Substitutions in a nanobody designed against an Anaerostipes DUF4440 protein

The surface this nanobody covers is a patch where helix, strand and loop lie side by side, offering a mix of nonpolar side chains, polar groups and exposed backbone. It belongs to a DUF4440 domain-containing protein from Anaerostipes, and the sequence shown may be one domain of that protein. All structures and binding outcomes described here are computed, and none has been measured.

Target sequence: MSDKDKIRNRYIQMYQTKEEFIQAVQNGTLNYDSVRHRSIDVRLHENEAELTGKSLVHASVFGGRWNTWRLQINCSLKKENNIWMITSAKASTF

Starting nanobody: DVQLQASGGGSVQAGGSLRLSCVASQNVRDFLAVGWYRQVPGSQRERVALIVGDYTEYAGSVEGRFTISRDNAKNSIYLQMNNLKPEDSAVYYCRAGSDSNYWGQGTQVTVSS

The predicted pose of the binder on its target:
Amino acid sequence: MSDKDKIRNRYIQMYQTKEEFIQAVQNGTLNYDSVRHRSIDVRLHENEAELTGKSLVHASVFGGRWNTWRLQINCSLKKENNIWMITSAKASTF
Amino acid sequence: DVQLQASGGGSVQAGGSLRLSCVASQNVRDFLAVGWYRQVPGSQRERVALIVGDYTEYAGSVEGRFTISRDNAKNSIYLQMNNLKPEDSAVYYCRAGSDSNYWGQGTQVTVSS
Repeated sequence: MSDKDKIRNRYIQMYQTKEEFIQAVQNGTLNYDSVRHRSIDVRLHENEAELTGKSLVHASVFGGRWNTWRLQINCSLKKENNIWMITSAKASTF
Repeated sequence: DVQLQASGGGSVQAGGSLRLSCVASQNVRDFLAVGWYRQVPGSQRERVALIVGDYTEYAGSVEGRFTISRDNAKNSIYLQMNNLKPEDSAVYYCRAGSDSNYWGQGTQVTVSS
């Protein structure tokens, strides 16, 4: 499995576990029940990576109306102890 | 944790305008969503205005009269309130990616007929 594939899998796992990363980045802002990834672009350099994920997310923001949001996540990652770790993330729309 | 300081409230006659400001202690550009809420004593806090990325939304009772904006350079969120009505009287709170247990200090808006 390539480093890019490992990084993509780490990012997809973030959405599947719901409570770890999106909660941390959004401070509980998003409550979502489905995600459809449109693109996951990875730029890799040695033990560091930048990822741009674009997804359709069915979610409620601040407890409001449920909508499908075009969500973009920009992540930075580092490889430590042979494991890719997300070191920062920023959410926006596209 | 983000510290939020709301200001700009006051007393105004019906039909008047106020501009509320909310200054964050950290970069508001890092939050997907920012918003304004209001609360009348004895009632639940209600959402008045919301920005999610490039999308904005308003409560029906204020649409066309209120405008939310943010200025990332000043770490600030604004609520321009025009054509104010007595039913707009409330304490107004801002929110920027905080969990439900943390709200900035509110600012009182009082609209007299």

Residues are numbered sequentially along each chain, with no antibody numbering scheme. In the starting model, the binder's CDR1 rests Leu32 against the target's Gln26, Leu30, Leu71, Ala91 and Ser92, while binder Asp30 forms a salt bridge with target Lys90. Binder Ala33, Leu50 and Arg95 gather around Phe62 in the target's loop, and binder Val52 and Tyr55 lie against target Trp69. Every substitution is made in the binder, and each mutant is compared with the current lead, the best design up to that point.

1. Does L32N strengthen the binder's predicted hold on the target? Result: No, predicted binding gets weaker, and the starting design remains the current lead. Leu32 in CDR1 nestles among the target's Gln26, Leu30, Leu71, Ala91 and Ser92, whereas the mutant cannot be placed on the target with confidence. Asparagine is close to leucine in size but ends in a polar amide, which is probably costly to bury beside the target's leucines.

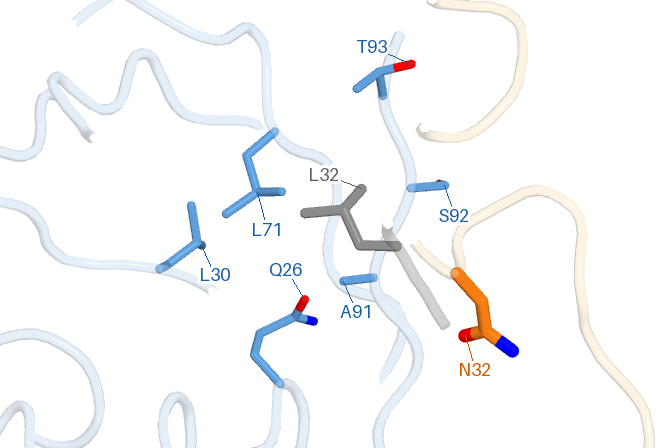
L32N laid onto the earlier design's pose near target Leu30, Leu71, Ala91 and Ser92, with the old side chain gray, the new one orange and the target's residues blue. Each close-up shows one of several predicted models, with close polar atoms joined by dashes; the text counts only contacts that most of the models share.

2. The V34M mutant and the current lead are predicted to bind about equally: true or false? Result: True, and the substitution is not kept. Position 34 in CDR1 only grazes target Phe62, whether it holds valine or the longer methionine. Elsewhere, binder Phe31 meets target Asn27, binder Ala33 meets target Thr29, and binder Ser98 forms a backbone-to-backbone hydrogen bond with Asn27. These additions bring no clear predicted gain.

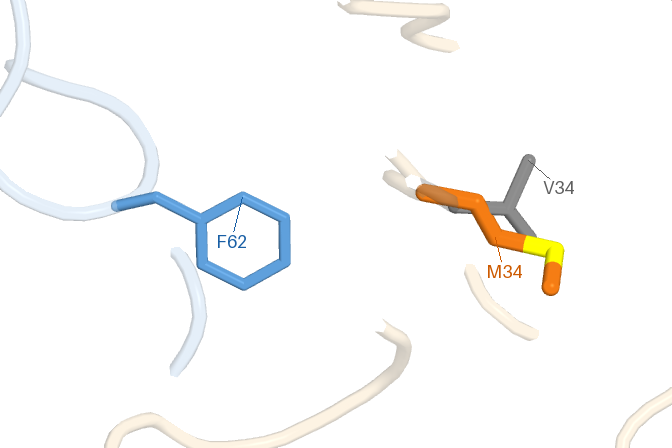
V34M shown with target Phe62.

3. What happens to predicted binding with A33S? Result: It gets weaker, and alanine stays. The methyl group of Ala33 in CDR1 lies against the ring of target Phe62, and with serine there is no reliable model of the complex. Serine adds only a hydroxyl, so a likely cost is placing a polar group against an aromatic ring without a good hydrogen-bond partner.

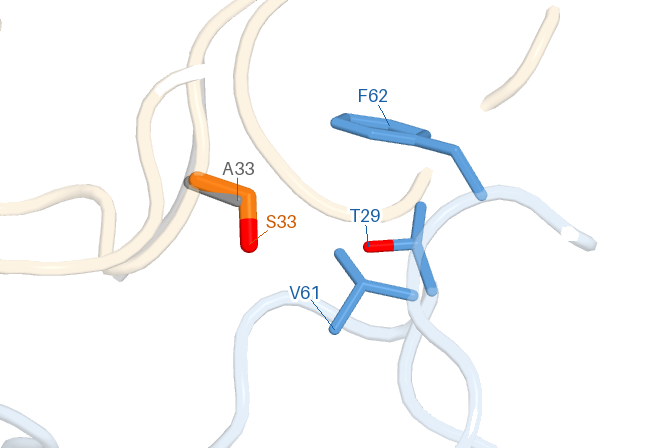
A33S shown with target Thr29, Val61 and Phe62.

4. Does D54Y bring about stronger predicted binding than that of the current lead? Result: No, modelled binding weakens, and the mutant is set aside. Asp54 in CDR2 is linked to target Thr93 by a hydrogen bond involving backbone. The tyrosine mutant's position on the target is uncertain. A large ring may fit poorly here, or the CDR2 turn may prefer aspartate, and the contacts cannot separate these possibilities.

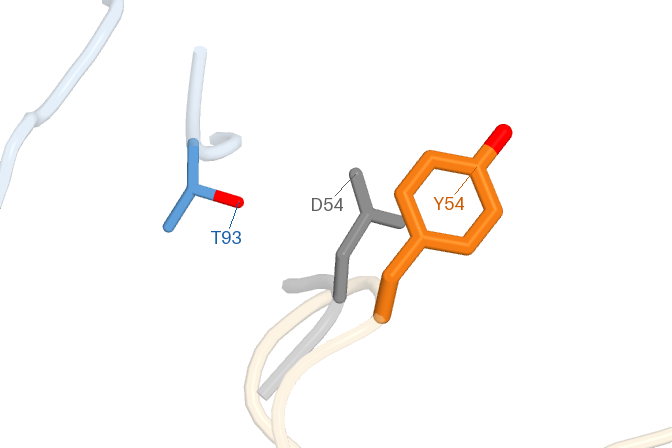
D54Y laid onto the earlier design's pose, beside target Thr93.

5. Does the D99V mutant outperform the current lead in predicted binding? Result: Yes, it does, and it becomes the current lead. Asp99 in CDR3 hardly reaches target Asn27, but valine settles against the target's Phe21, Ala89 and Lys90 as the binder shifts its pose. Binder Leu32 now also meets target Val61, and the framework residues Tyr37 and Arg47 form hydrogen bonds to the backbone of target Phe62 and Gly63, respectively. The bond from binder Asp54 to target Thr93 is lost. Trading a little-used charge for a nonpolar branch plausibly suits this patch, including the hydrocarbon stem of Lys90, although the new pose may share the credit.

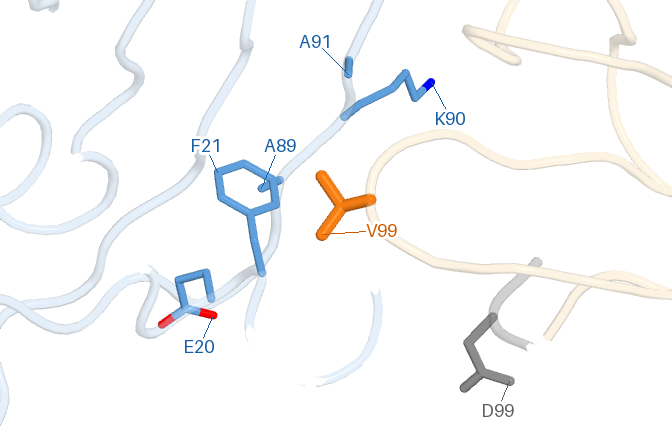
D99V with the old binder laid onto the new pose, near target Phe21, Ala89 and Lys90.

6. Is G97R expected to tighten the binder's grip? Result: No, predicted binding becomes far weaker, and the substitution is dropped. Gly97 in CDR3 just brushes target Phe62, and the arginine mutant finds no dependable binding position. A long, positively charged side chain is probably more than the space beside that ring can accommodate.

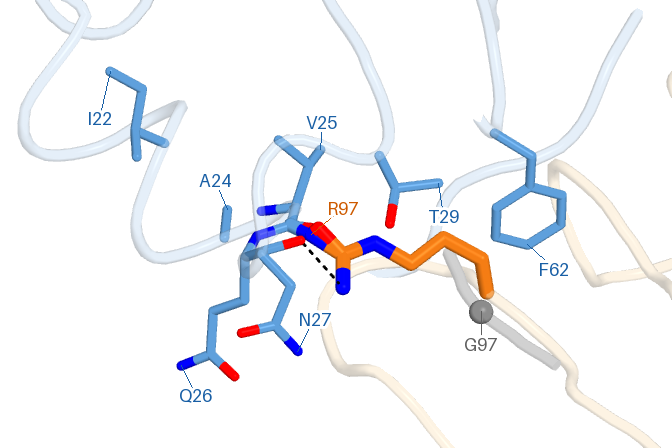
G97R shown with target Ala24, Val25, Asn27, Thr29 and Phe62.

7. L32M leaves predicted binding about equal to that of the current lead: true or false? Result: False; the mutant is predicted to bind far worse, and leucine stays. In the current lead, Leu32 fits against the target's Val61, Leu71, Ala91 and Ser92. With methionine, the modelled arrangement is no longer trustworthy. Since polar asparagine and nonpolar methionine both lose ground, this site seems to need leucine's compact, branched shape as well as its hydrophobic character.

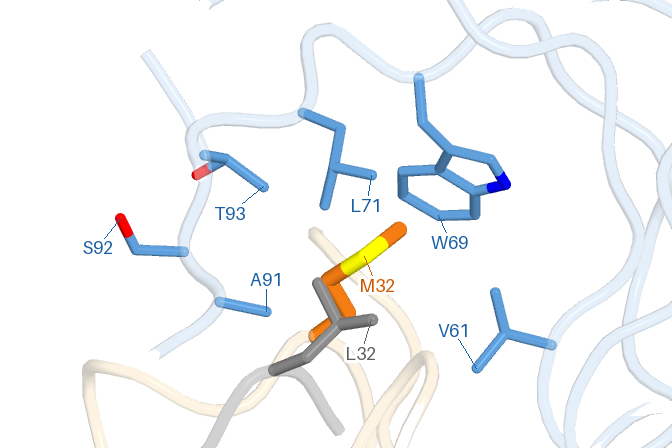
L32M shown with target Val61, Leu71, Ala91 and Ser92.

8. What does Y55F do to predicted binding? Result: It weakens it, so tyrosine is retained. Either ring at this CDR2 position lies against target Trp69. In the mutant, binder Glu57 gains contact with target Gly64 and Arg65, but binder Tyr37 loses its hydrogen bond to the Phe62 backbone and binder Ser98 leaves target Ala91. The missing hydroxyl has no identified bonding partner on the target, so its value may be indirect, perhaps in how the binder sits.

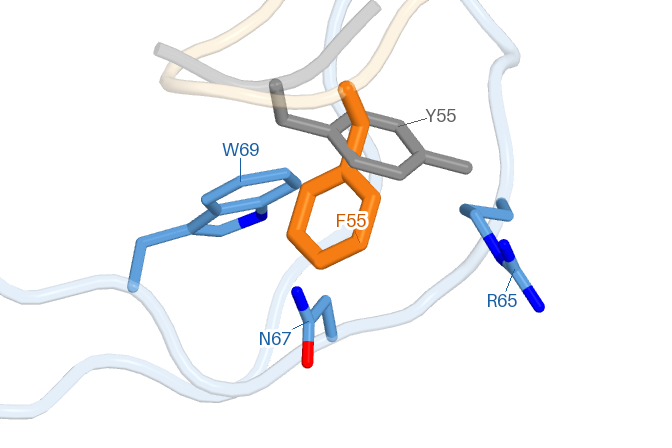
Y55F shown with target Arg65, Asn67 and Trp69.

9. Does F31V lead to stronger modelled binding than the current lead achieves? Result: No, predicted binding weakens, and phenylalanine stays. Both side chains at this CDR1 position make only glancing contact with target Ala91, but the mutant also loses the contact between binder Ser98 and Ala91. The large ring may help support the neighboring binder loops in a way that the smaller valine cannot.

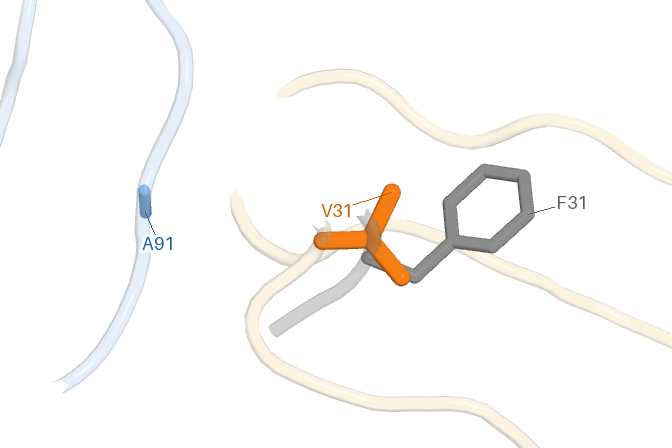
F31V shown with target Ala91.

10. Is the E57Q mutant predicted to outperform the current lead? Result: No, it underperforms and is not kept. Glu57 in CDR2 forms a hydrogen bond to the backbone of target Arg65. Glutamine keeps that bond and adds contact with target Gly64 and Arg65, so the contacts alone do not explain the decline. One possibility is that glutamate's negative charge is useful near the positive arginine.

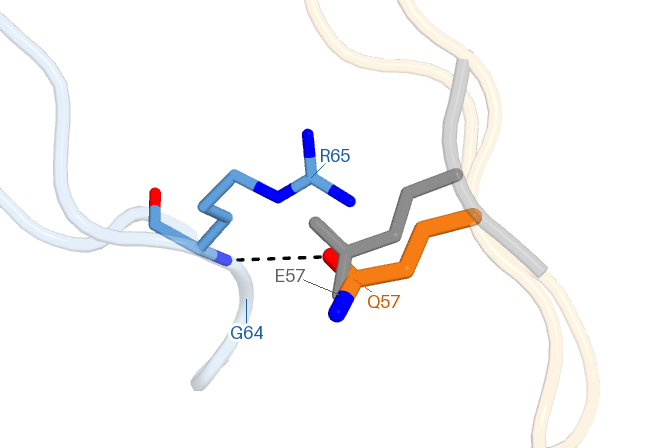
E57Q shown with target Gly64 and Arg65.

11. Does E57P strengthen the predicted hold on the target? Result: No, predicted binding gets far weaker, and glutamate stays. In place of a complex with Glu57 bonded to the backbone of target Arg65, the mutant yields no convincing arrangement. Proline removes both the charge and the side chain's ability to form hydrogen bonds, and it constrains the binder's backbone. That could explain why it costs more than glutamine does.

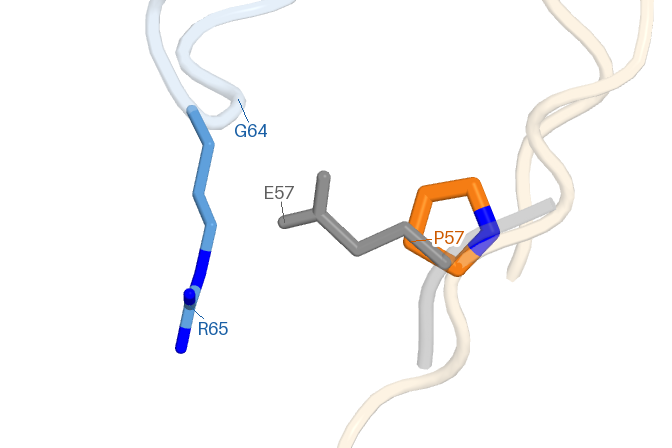
E57P shown with target Gly64 and Arg65.

12. The L50K mutant is predicted to bind about as well as the current lead: true or false? Result: False; it binds worse in the prediction and is discarded. Leu50 in CDR2 is part of the wall around target Phe62, and the lysine mutant cannot be docked with any certainty. Lysine probably brings a charge that prefers water into a place better served by a nonpolar side chain.

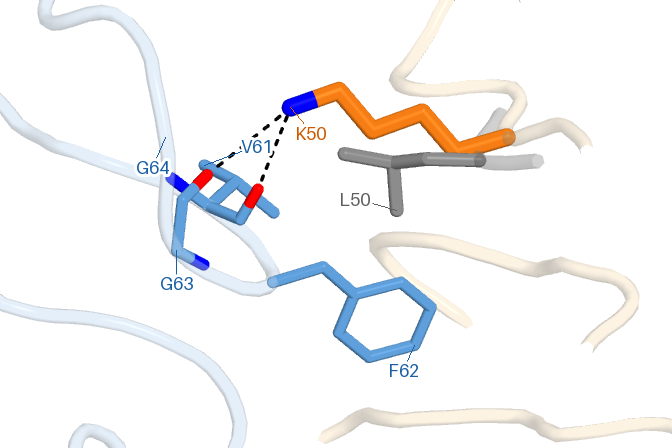
L50K shown with target Val61, Phe62, Gly63 and Gly64.

13. What happens to modelled binding with V99A? Result: It gets weaker, and valine is kept. Val99 leans on the target's Phe21, Ala89 and Lys90. Alanine gives up those contacts and instead makes a backbone-to-backbone hydrogen bond with target Ala24, while binder Ser98 loses touch with target Ala91. With aspartate and alanine both trailing valine, removing the charge seems to be only part of the story, and the position appears to need enough nonpolar bulk to reach the patch.

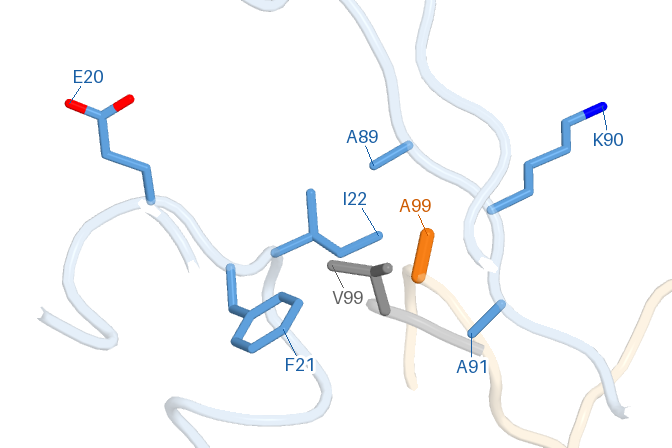
V99A shown with target Phe21, Ala89, Lys90 and Ala91.

14. Does G97A bring about stronger predicted binding than that of the current lead? Result: Yes, predicted binding is stronger, and this mutant, which also carries D99V, becomes the current lead. Where glycine only skims target Phe62, alanine's methyl group sits against both Phe62 and target Thr29. Binder Arg95 and Ser98 gain hydrogen bonds to the backbone of target Gly28 and Ala91, respectively, and binder Glu57 meets target Gly64. In exchange, the Ser98 packing against Ala91, the Leu32 contact with target Val61 and the Tyr37 bond to the Phe62 backbone disappear. A methyl probably fills a gap too small for arginine, and it may also steady CDR3.

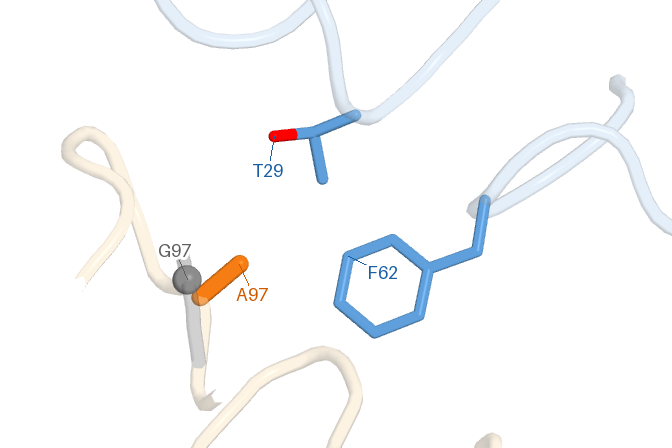
G97A shown with target Thr29 and Phe62.

15. Does the S98M mutant outperform the current lead in the prediction? Result: No, it underperforms by a wide margin, and serine stays. Ser98 in CDR3 now forms a hydrogen bond to the backbone of target Ala91, and with methionine the binder's placement becomes unreliable. Methionine lacks the hydroxyl and is much longer, so it may both remove the bond and crowd a close approach to the target's strand.

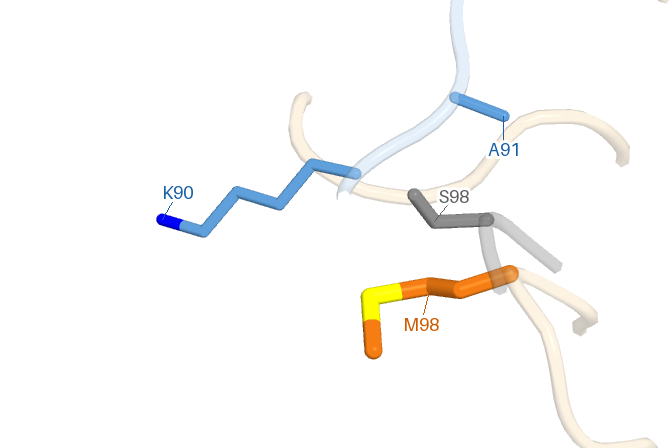
S98M shown with target Lys90 and Ala91.

16. Does V34M, made now alongside D99V and G97A, strengthen the predicted hold on the target? Result: Yes, it strengthens predicted binding, and the mutant becomes the current lead. Methionine, like valine, still makes only marginal contact with target Phe62, but nearby binder Leu32 gains contact with target Leu30. The benefit is probably indirect, perhaps through the way CDR1 is supported from within the nanobody. The same substitution makes little difference in the starting design, so its predicted value depends on the rest of the sequence.

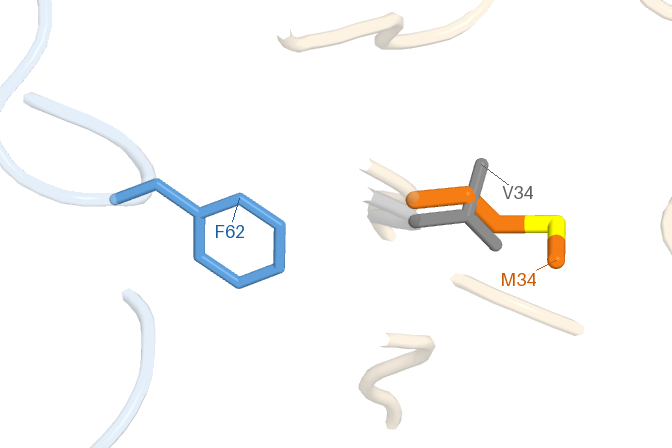
V34M shown with target Phe62.

17. The N101G mutant and the current lead have about the same predicted binding: true or false? Result: False; the mutant is predicted to bind far worse, and asparagine is retained. Asn101 in CDR3 forms a hydrogen bond with target Thr29, while glycine keeps no consistent contact with the target. Binder Leu32 also loses target Leu30. Removing the amide and loosening the loop may together unsettle the fit along this helical part of the target.

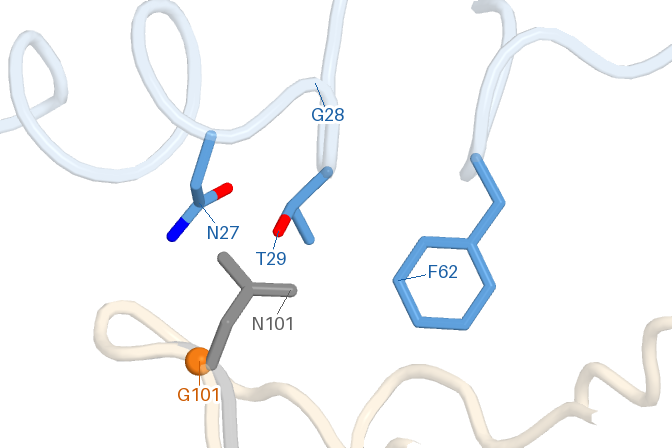
N101G shown with target Asn27, Gly28, Thr29 and Phe62.

18. What becomes of predicted binding with A97Q? Result: It gets weaker, and alanine stays. Glutamine preserves alanine's contacts with target Thr29 and Phe62 and adds a hydrogen bond to Thr29, but binder Asn101 loses its own bond to that residue. The longer side chain may simply displace an existing partner. Across glycine, alanine, glutamine and arginine, position 97 seems best suited to a single methyl group.

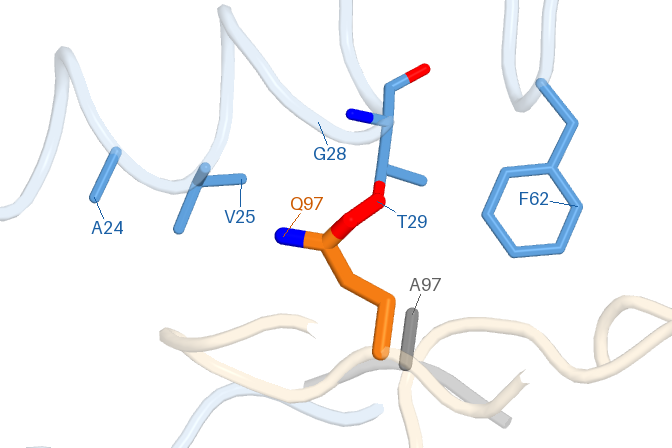
A97Q shown with target Ala24, Val25, Gly28, Thr29 and Phe62.

The best design overall is the mutant from step 16, V34M+G97A+D99V. It is predicted to bind far better than the starting nanobody, although its modelled interface is only moderately confident.

Final nanobody: DVQLQASGGGSVQAGGSLRLSCVASQNVRDFLAMGWYRQVPGSQRERVALIVGDYTEYAGSVEGRFTISRDNAKNSIYLQMNNLKPEDSAVYYCRAASVSNYWGQGTQVTVSS

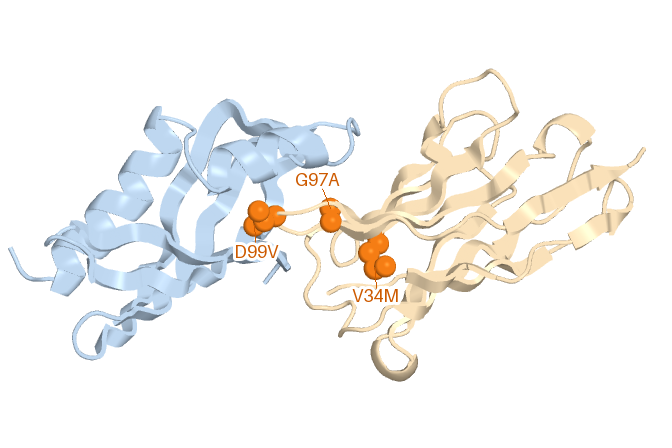
The whole final complex, with the target pale blue, the binder pale orange and the side chains of V34M+G97A+D99V as orange spheres.

The predictions favor a binder that surrounds target Phe62 with closely fitting, mostly nonpolar groups. Binder Ala33, Leu50 and Ala97 supply these, joined by Arg95. They also favor a branched leucine at binder position 32, against target Leu30, Leu71, Ala91 and Ser92, and a valine at 99, against target Ala89 and Lys90. Binder Val52 and Tyr55 cover target Trp69, with tyrosine preferred to phenylalanine. Phe31 and, in the improved background, Met34 appear to help indirectly.

Around these contacts, the models favor polar side chains that have specific partners. Binder Ser98 bonds to the backbone of target Ala91, binder Glu57 to the backbone of target Arg65, and binder Asn101 to target Thr29. Framework Arg47 reaches the backbone of target Phe62 and Gly63, though it is not varied here.

The predictions argue against the polar or charged replacements tried at binder positions 32, 33 and 50, methionine at 32, bulky side chains at 54, 97 and 98, aspartate or alanine at 99, glutamine or proline at 57, and glycine at 101. An extra contact is not enough in itself: what the models appear to reward is a side chain that fits its space and leaves its neighbors' useful interactions in place.